# Side-chain changes in a nanobody against Gp90

Target, Gp90: MRKIERQMNTAISNGVDFKSSNTEVISYTNSSDVFLHGNLIARIGETWIELFDGGWQTNTTKSRLNAILAEHGCGNECVFQKNFQWFVNINNGKNEMSTVPFFSGMRLN

Starting nanobody (both chains numbered sequentially): QVQLVETGGGLVQPGGSLRLSCTASGFNFSGKTMNWVRQAPGKGLEWLSLITGSEGDTSYADSVKGRFTISRDNAKNTLYLQMNSLQPDDTAVYFCARSSYKPVPGGVGFLKHWGQGTQVTVSS

Backbone model:
């Protein structure tokens, strides 16, 4: 996990704002929004996470999303690429995994 | 730094009561689902109860339903467990722990941050 991603995740956990380089966290009472290059890439709530590609499916976006899922996800959840397409591994909360196509704005809950 | 600190454990006679507290710091407590879990001597972890942050919805394991009550005070960043009608098999170390975004009643495998625990001993 990159240093900026650890800082991002700490801000999400503490419910505080953060901005460094290309990464920003804006925190609300019960949720946080994460931006990369000014584009929304994630929203994190109490019982849900929403994933966005920010208009671009770059390696940096995937790295930020995977750092968020590693800290705030349900264990072993990730975004990965196969044949130029993004997929998400989703944990049902009992370590039973399923793979679905990624789409921007998808909600994990 | 996420910190959870349990207090209120001790020695109590069968039929007695205790109230456990868990003080949280280093995260947005009011936005997180919180859990109580115990570990009896020589046993595995047993999930006991959860309470959501926003709605205050609760769930209980059958082993403690009707005897234990989970509650929270978001202004004090504190989670509580009121334990009544205690019996010797309630003897355990009691932990508070924070859920992921998918709080699963009965699931301990993916509870995130944990406290150090407080000992409860029920004995004559």
């Amino acid at each position: 996990m990159r240093k900026i991603e650890r800082q991002m995740n700490t801000a999400i956990s503490n419910g505080v704002d953060f901005k460094s380089s290309n990464t920003e966290v804006i925190s609300y009472t019960n949720s946080s929004d994460v931006f990369l290059h000014g584009n929304l890439i994630a929203r994190i709530g109490e019982t849900w996470i929403e994933l966005f590609d920010g208009g671009w499916q770059t390696n940096t976006t995937k790295s930020r999303l995977n750092a968020i899922l590693a800290e705030h996800g349900c264990g072993n959840e990730c975004v990965f690429q196969k044949n130029f397409q993004w997929f998400v591994n989703i944990n049902n909360g009992k370590n039973e995994m399923s793979t679905v196509p990624f789409f921007s704005g998808m909600r994990l809950n | 730094q996420v910190q959870l600190v349990e207090t209120g454990g001790g020695l109590v006679q069968p039929g007695g009561s205790l109230r456990l507290s868990c003080t949280a710091s280093g995260f947005n407590f009011s936005g997180k689902t919180m859990n109580w879990v115990r570990q009896a001597p020589g046993k595995g972890l047993e999930w006991l109860s959860l309470i959501t942050g926003s709605e205050g919805d609760t769930s209980y394991a059958d082993s403690v339903k009707g005897r234990f009550t989970i509650s929270r005070d978001n202004a004090k960043n504190t989670l509580y467990l009121q334990m009544n009608s205690l019996q010797p098999d309630d003897t355990a170390v009691y932990f508070c722990a924070r859920s992921s975004y998918k709080p699963v009643p009965g699931g301990v495998g993916f509870l995130k941050h944990w406290g150090q625990g407080t000992q409860v001993t029920v004995s004559s």

All structures and outcomes here are computed, not measured in the laboratory.

## Round 1: tyrosine 101 to arginine

What happens if arginine replaces Tyr101 in the nanobody's CDR3 loop?

Prediction: The change is expected to hurt, so the starting design remains the reference. Tyr101 rests against target residues including Trp48, Ile49 and Leu108, and hydrogen-bonds to the target's Glu77. Arginine cannot be placed reliably; a flexible, charged chain may suit this partly hydrophobic surface poorly.

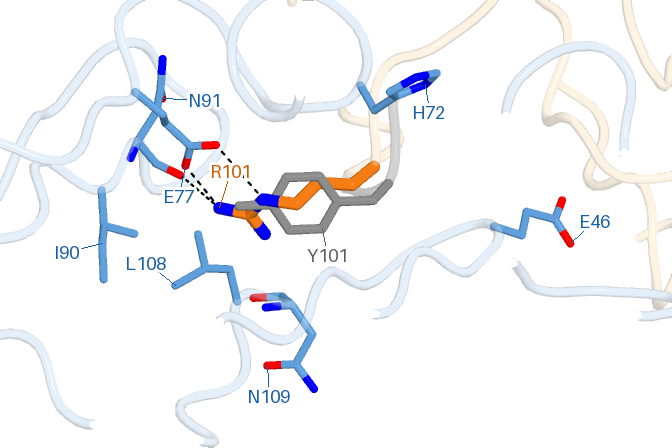
Tyrosine 101 (gray) to arginine (orange), with target residues including Glu77, Leu108 and Asn109 in blue. The close-ups each come from a single predicted structure, whose polar contacts are dashed; the text goes by what most predictions agree on, which may be fewer bonds.

## Round 2: lysine 32 to tyrosine

How does tyrosine compare with Lys32 in CDR1?

Prediction: Predicted affinity rises sharply, and this variant becomes the reference. Lysine only grazes target Glu46, while tyrosine also brushes target Ile12, Ser13 and His72. The benefit may be indirect, since new hydrogen bonds join the nanobody's Thr33 backbone to Glu46 and its Lys102 to the backbone of target Asn109.

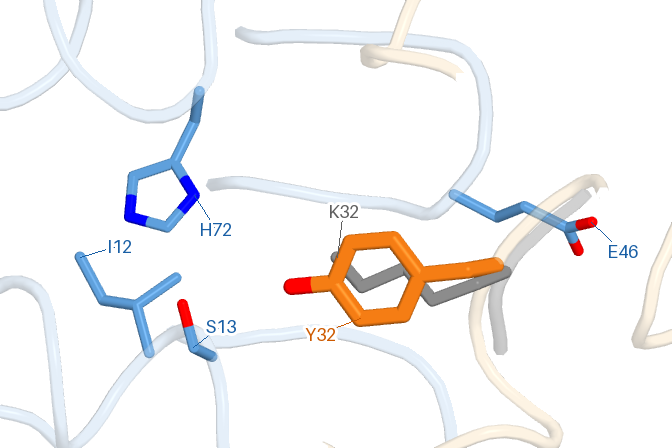
Lysine 32 to tyrosine, with target Ile12, Ser13, Glu46 and His72.

## Round 3: threonine 33 to serine

What if neighbouring Thr33 becomes serine?

Prediction: Predicted binding is reduced. Serine keeps the side-chain hydrogen bond to target Glu46, but the backbone one disappears. Threonine's extra methyl group may help hold the loop in position.

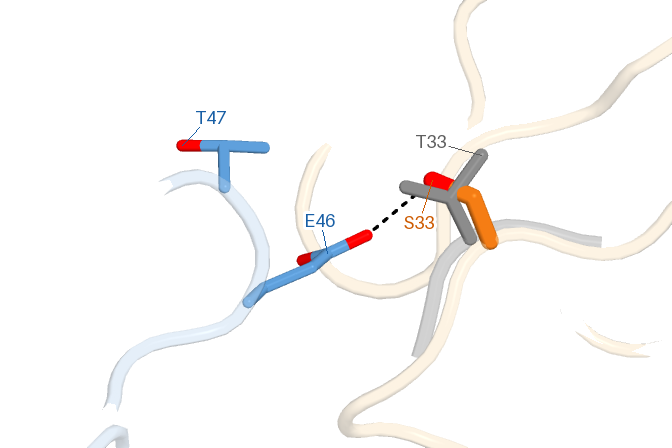
Threonine 33 to serine, with target Glu46 and Thr47.

## Round 4: lysine 112 to glutamate

What does reversing the charge at CDR3 position 112 do?

Prediction: Predicted affinity falls steeply. Lys112 hydrogen-bonds to the backbone of target Ala70, near the end of a helix. Glutamate has no dependable modelled position, but it cannot donate that bond and may be repelled by target Glu71.

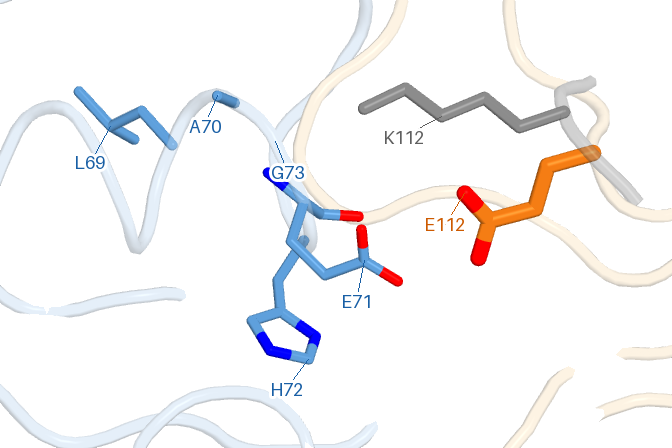
Lysine 112 to glutamate, overlaid on the reference pose, with target Ala70 and Glu71.

## Round 5: tyrosine 101 to tryptophan

How does a larger aromatic ring fare at 101?

Prediction: Tryptophan is predicted to impair binding severely. Its placement is uncertain, but it lacks tyrosine's hydroxyl for target Glu77 and may be too bulky for tyrosine's site.

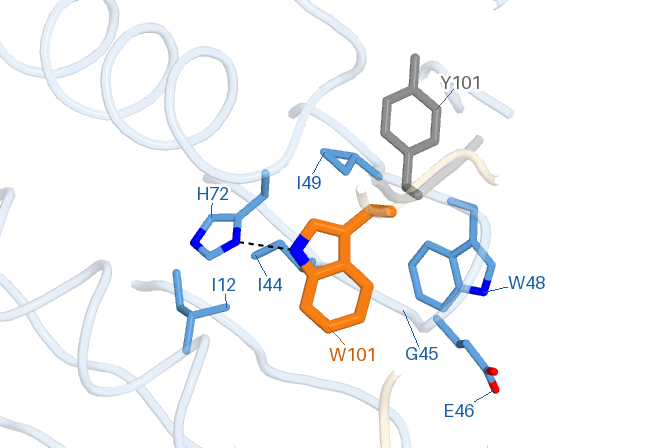
Tyrosine 101 to tryptophan, with target Trp48, Ile49 and His72.

## Round 6: serine 54 to histidine

In CDR2, what follows when histidine replaces Ser54?

Prediction: The predicted effect is positive, and His54 joins the reference. Serine hydrogen-bonds to target Glu46 through both backbone and side chain. Histidine keeps the backbone bond, lies against Glu46 and target Asn30, and hydrogen-bonds to the latter. Its polar ring appears to bridge two target loops.

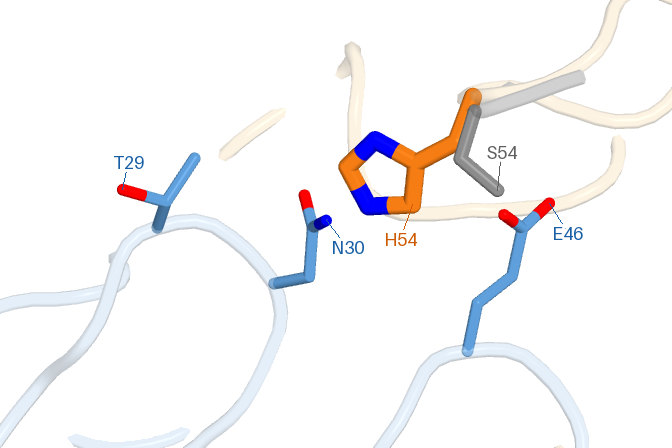
Serine 54 to histidine, with target Thr29, Asn30 and Glu46.

## Round 7: lysine 102 to valine

What if Lys102 in CDR3 becomes a small hydrophobic residue?

Prediction: Valine is expected to hurt. Lysine lies along target Cys74, Asn92 and Asn109 and hydrogen-bonds to the target backbone at Asn91 and Asn109. Valine makes no lasting contact, probably because it lacks both the reach and the amino group.

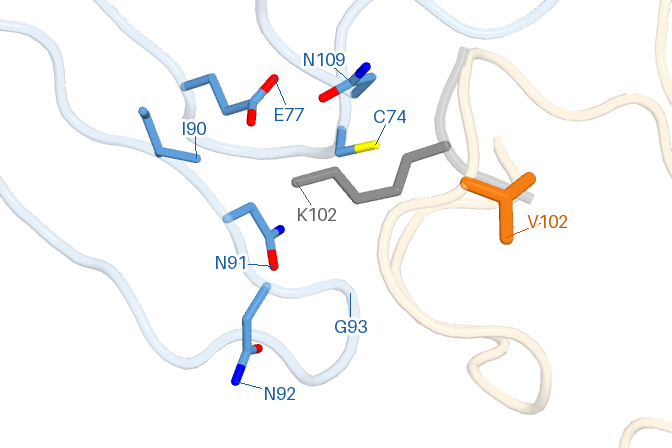
Lysine 102 to valine, with target Cys74, Asn91 and Asn109.

## Round 8: lysine 102 to histidine

And a polar ring at the same position?

Prediction: Predicted binding is greatly reduced. Histidine still touches target Cys74, Asn92 and Asn109 and adds Gly93, but its hydrogen bond goes to the Asn92 backbone. Filling the space apparently cannot replace lysine's charge and its bonds to Asn91 and Asn109.

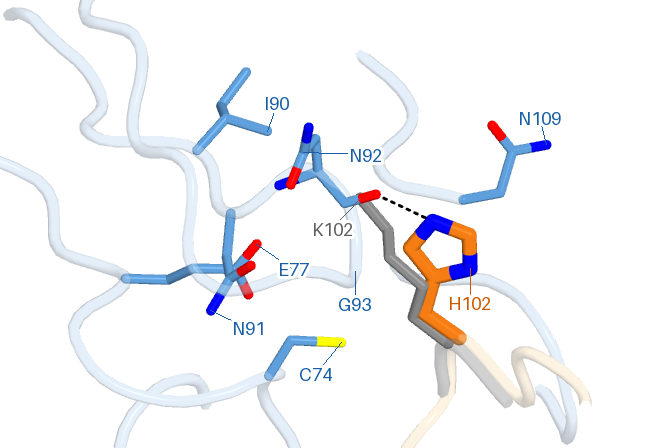
Lysine 102 to histidine, with target Cys74, Asn92 and Gly93.

## Round 9: tyrosine 101 to glutamine

How does an amide compare with the ring of Tyr101?

Prediction: Predicted affinity falls. Gln101 hydrogen-bonds to the target backbone at Gly45, Trp48 and His72, but gives up tyrosine's contacts with target Glu77, Leu108 and Asn109, among others. The new bonds seem not to repay the loss of broad ring packing.

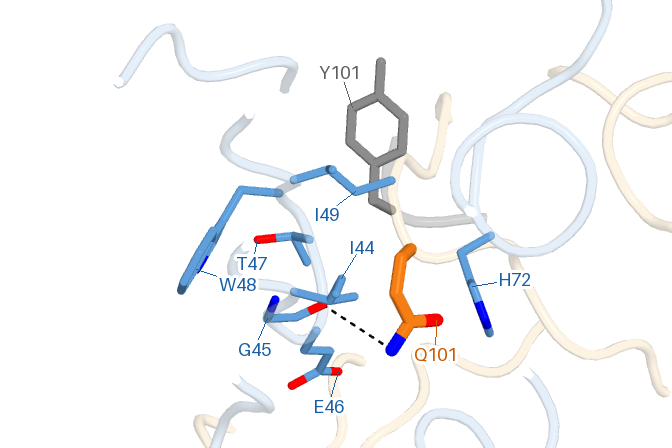
Tyrosine 101 to glutamine, with target Gly45, Trp48 and His72.

## Round 10: lysine 102 to isoleucine

What about isoleucine, one carbon larger than valine, at 102?

Prediction: The predicted effect is strongly negative. Isoleucine holds none of lysine's target contacts, and nanobody Phe110 gains target Gly93 but loses Gly75 and Asn91. A branched hydrocarbon cannot bond to backbone carbonyls and may also unsettle the loop.

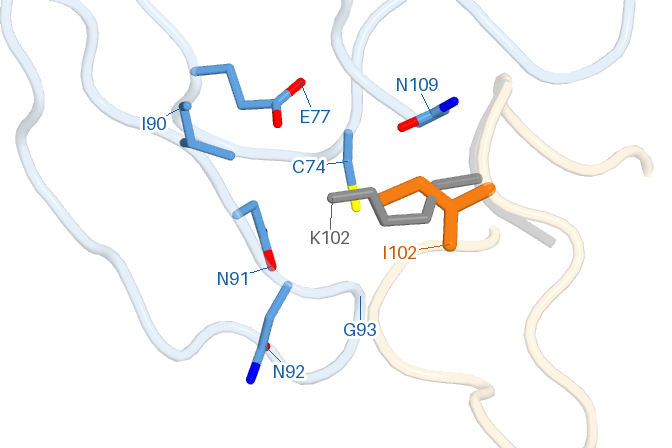
Lysine 102 to isoleucine, with target Asn91, Gly93 and Asn109.

## Round 11: serine 100 to isoleucine

What does added bulk do at CDR3 position 100?

Prediction: Isoleucine is expected to hurt considerably. It keeps serine's contact with target Cys74 and adds Gly73, but nanobody Lys102, Val104 and Phe110 lose target Asn92, Lys94 and Gly75, respectively. Although other contacts form, the larger side chain may displace the loop.

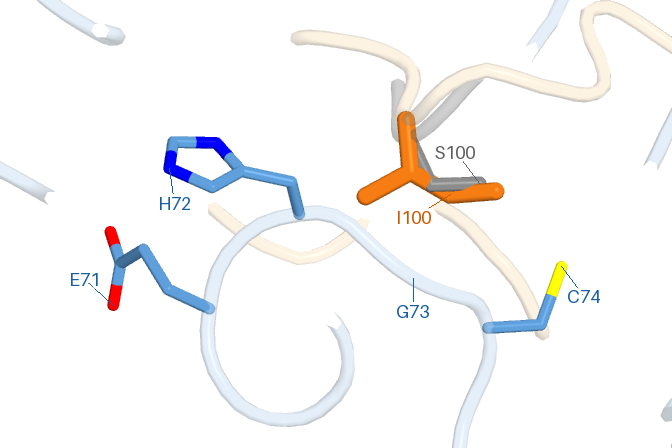
Serine 100 to isoleucine, with target Gly73 and Cys74.

## Round 12: lysine 102 to asparagine

How does a short, neutral hydrogen-bond donor fare at 102?

Prediction: Asparagine is predicted to impair binding. It retains target Cys74 but bonds to the target backbone at Asn92 instead of Asn91 and Asn109. It is probably too short to reach lysine's partners.

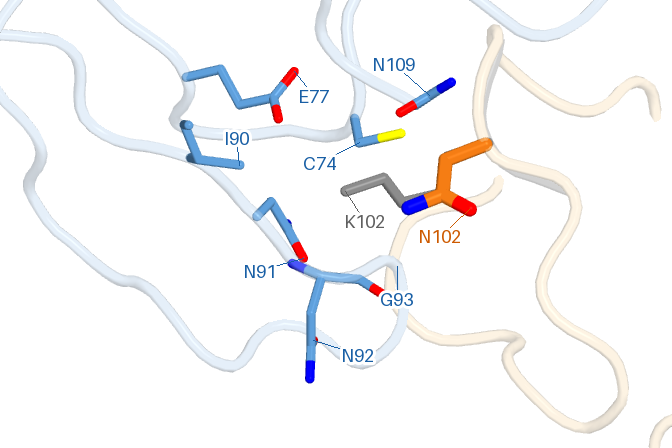
Lysine 102 to asparagine, with target Cys74, Asn92 and Asn109.

## Round 13: proline 103 to isoleucine

What happens when Pro103 in CDR3 gives way to isoleucine?

Prediction: Predicted binding is greatly improved, and Ile103 is carried into the reference. Both residues sit against target Thr47, so the contacts do not explain the gain. Release from proline's backbone constraint is one possibility.

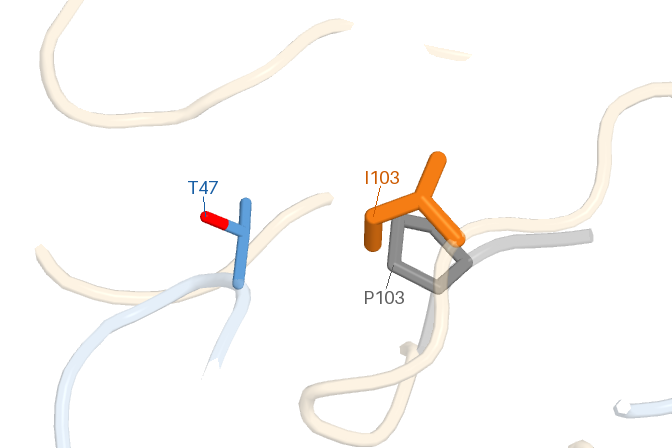
Proline 103 to isoleucine, with target Thr47.

## Round 14: tyrosine 101 to tryptophan

With His54 and Ile103 in the nanobody, how does tryptophan fare at 101?

Prediction: Predicted affinity again falls sharply. Tyrosine still spans target Trp48, Glu77 and Leu108, whereas tryptophan has no trustworthy placement. The repeat suggests a constraint of the site itself.

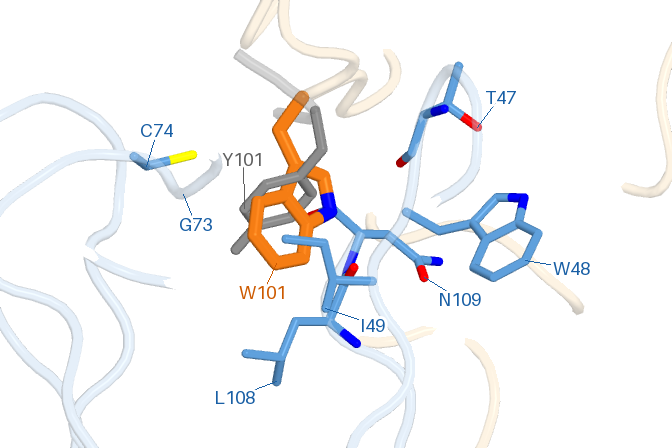
Tyrosine 101 to tryptophan, with target Trp48, Cys74 and Leu108.

## Round 15: glycine 31 to arginine

What does a long, charged side chain do at CDR1 position 31?

Prediction: Predicted binding is essentially unchanged, and the reference keeps Gly31. Glycine only skims target Glu46, while arginine hydrogen-bonds to target Ser27 and Ser32 and the target backbone at Tyr28 and Ser31. Losses may offset this: nanobody His54 stops packing against Glu46, and Lys102 loses its bond to target Asn91.

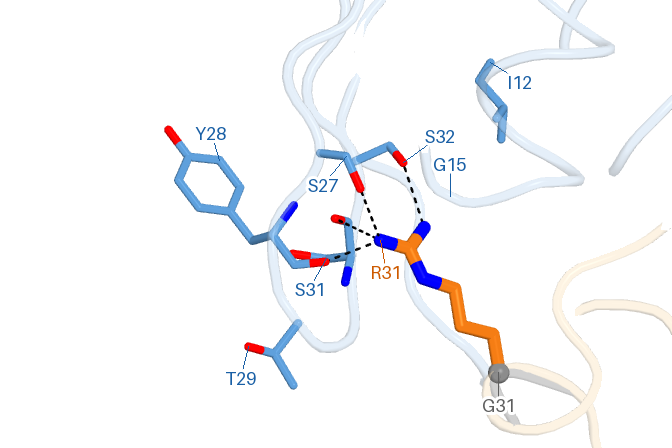
Glycine 31 to arginine, with target Ser27, Tyr28, Ser31 and Ser32.

## Round 16: tyrosine 101 to arginine

How does arginine at 101 behave in the current reference?

Prediction: The predicted effect is negative, so tyrosine stays. Arg101 hydrogen-bonds to the target backbone at Ile12, Gly45, Trp48 and His72 but leaves target Glu77, Leu108 and Asn109. Nanobody Lys102 gains a salt bridge to Glu77 while losing its Asn109 bond. As with glutamine, polar contacts seem a poor exchange for the ring's fit.

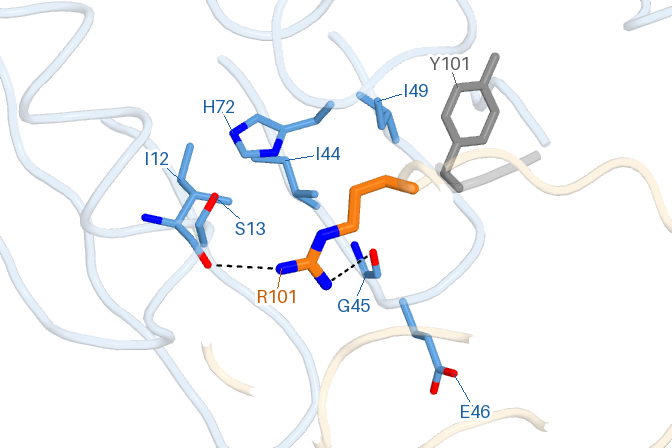
Tyrosine 101 to arginine, with target Ile12, Gly45 and His72.

## What does Gp90 want from a binder?

The best design of the series combines lysine 32 to tyrosine, serine 54 to histidine and proline 103 to isoleucine. Its interface is modelled with confidence, and its predicted binding is far better than at the start.

Its sequence: QVQLVETGGGLVQPGGSLRLSCTASGFNFSGYTMNWVRQAPGKGLEWLSLITGHEGDTSYADSVKGRFTISRDNAKNTLYLQMNSLQPDDTAVYFCARSSYKIVPGGVGFLKHWGQGTQVTVSS

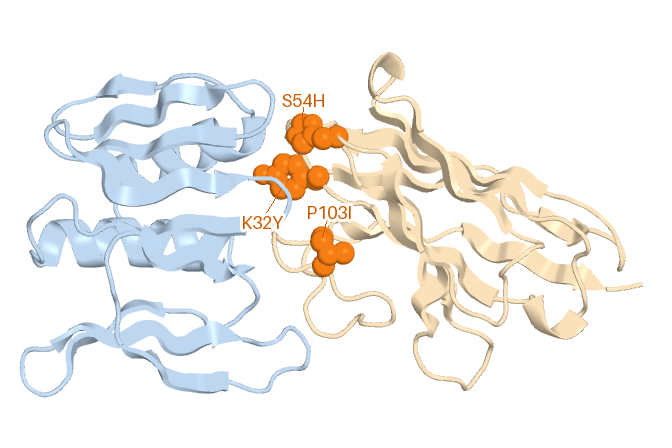
The final complex, with Gp90 pale blue, the nanobody pale orange and its changed side chains as orange spheres.

In CDR3, the predictions favor tyrosine at 101, with its ring against target Trp48, Ile49 and Leu108 and its hydroxyl at Glu77. They favor lysines at 102 and 112, long donors that reach the target backbone, along with small serine at 100 and hydrophobic isoleucine at 103. Nanobody Phe110 also packs broadly, though no alternative is tested.

In CDR1 and CDR2, they favor aromatic Tyr32 and hydrogen bonds from Thr33, Gly53 and His54 to target Glu46, with the histidine ring also reaching target Asn30.

They argue against tryptophan, arginine or glutamine at 101, shorter or branched residues at 102, isoleucine's bulk at 100, serine at 33 and negative charge at 112. Added contacts alone do not assure better predicted binding, especially when existing ones are lost.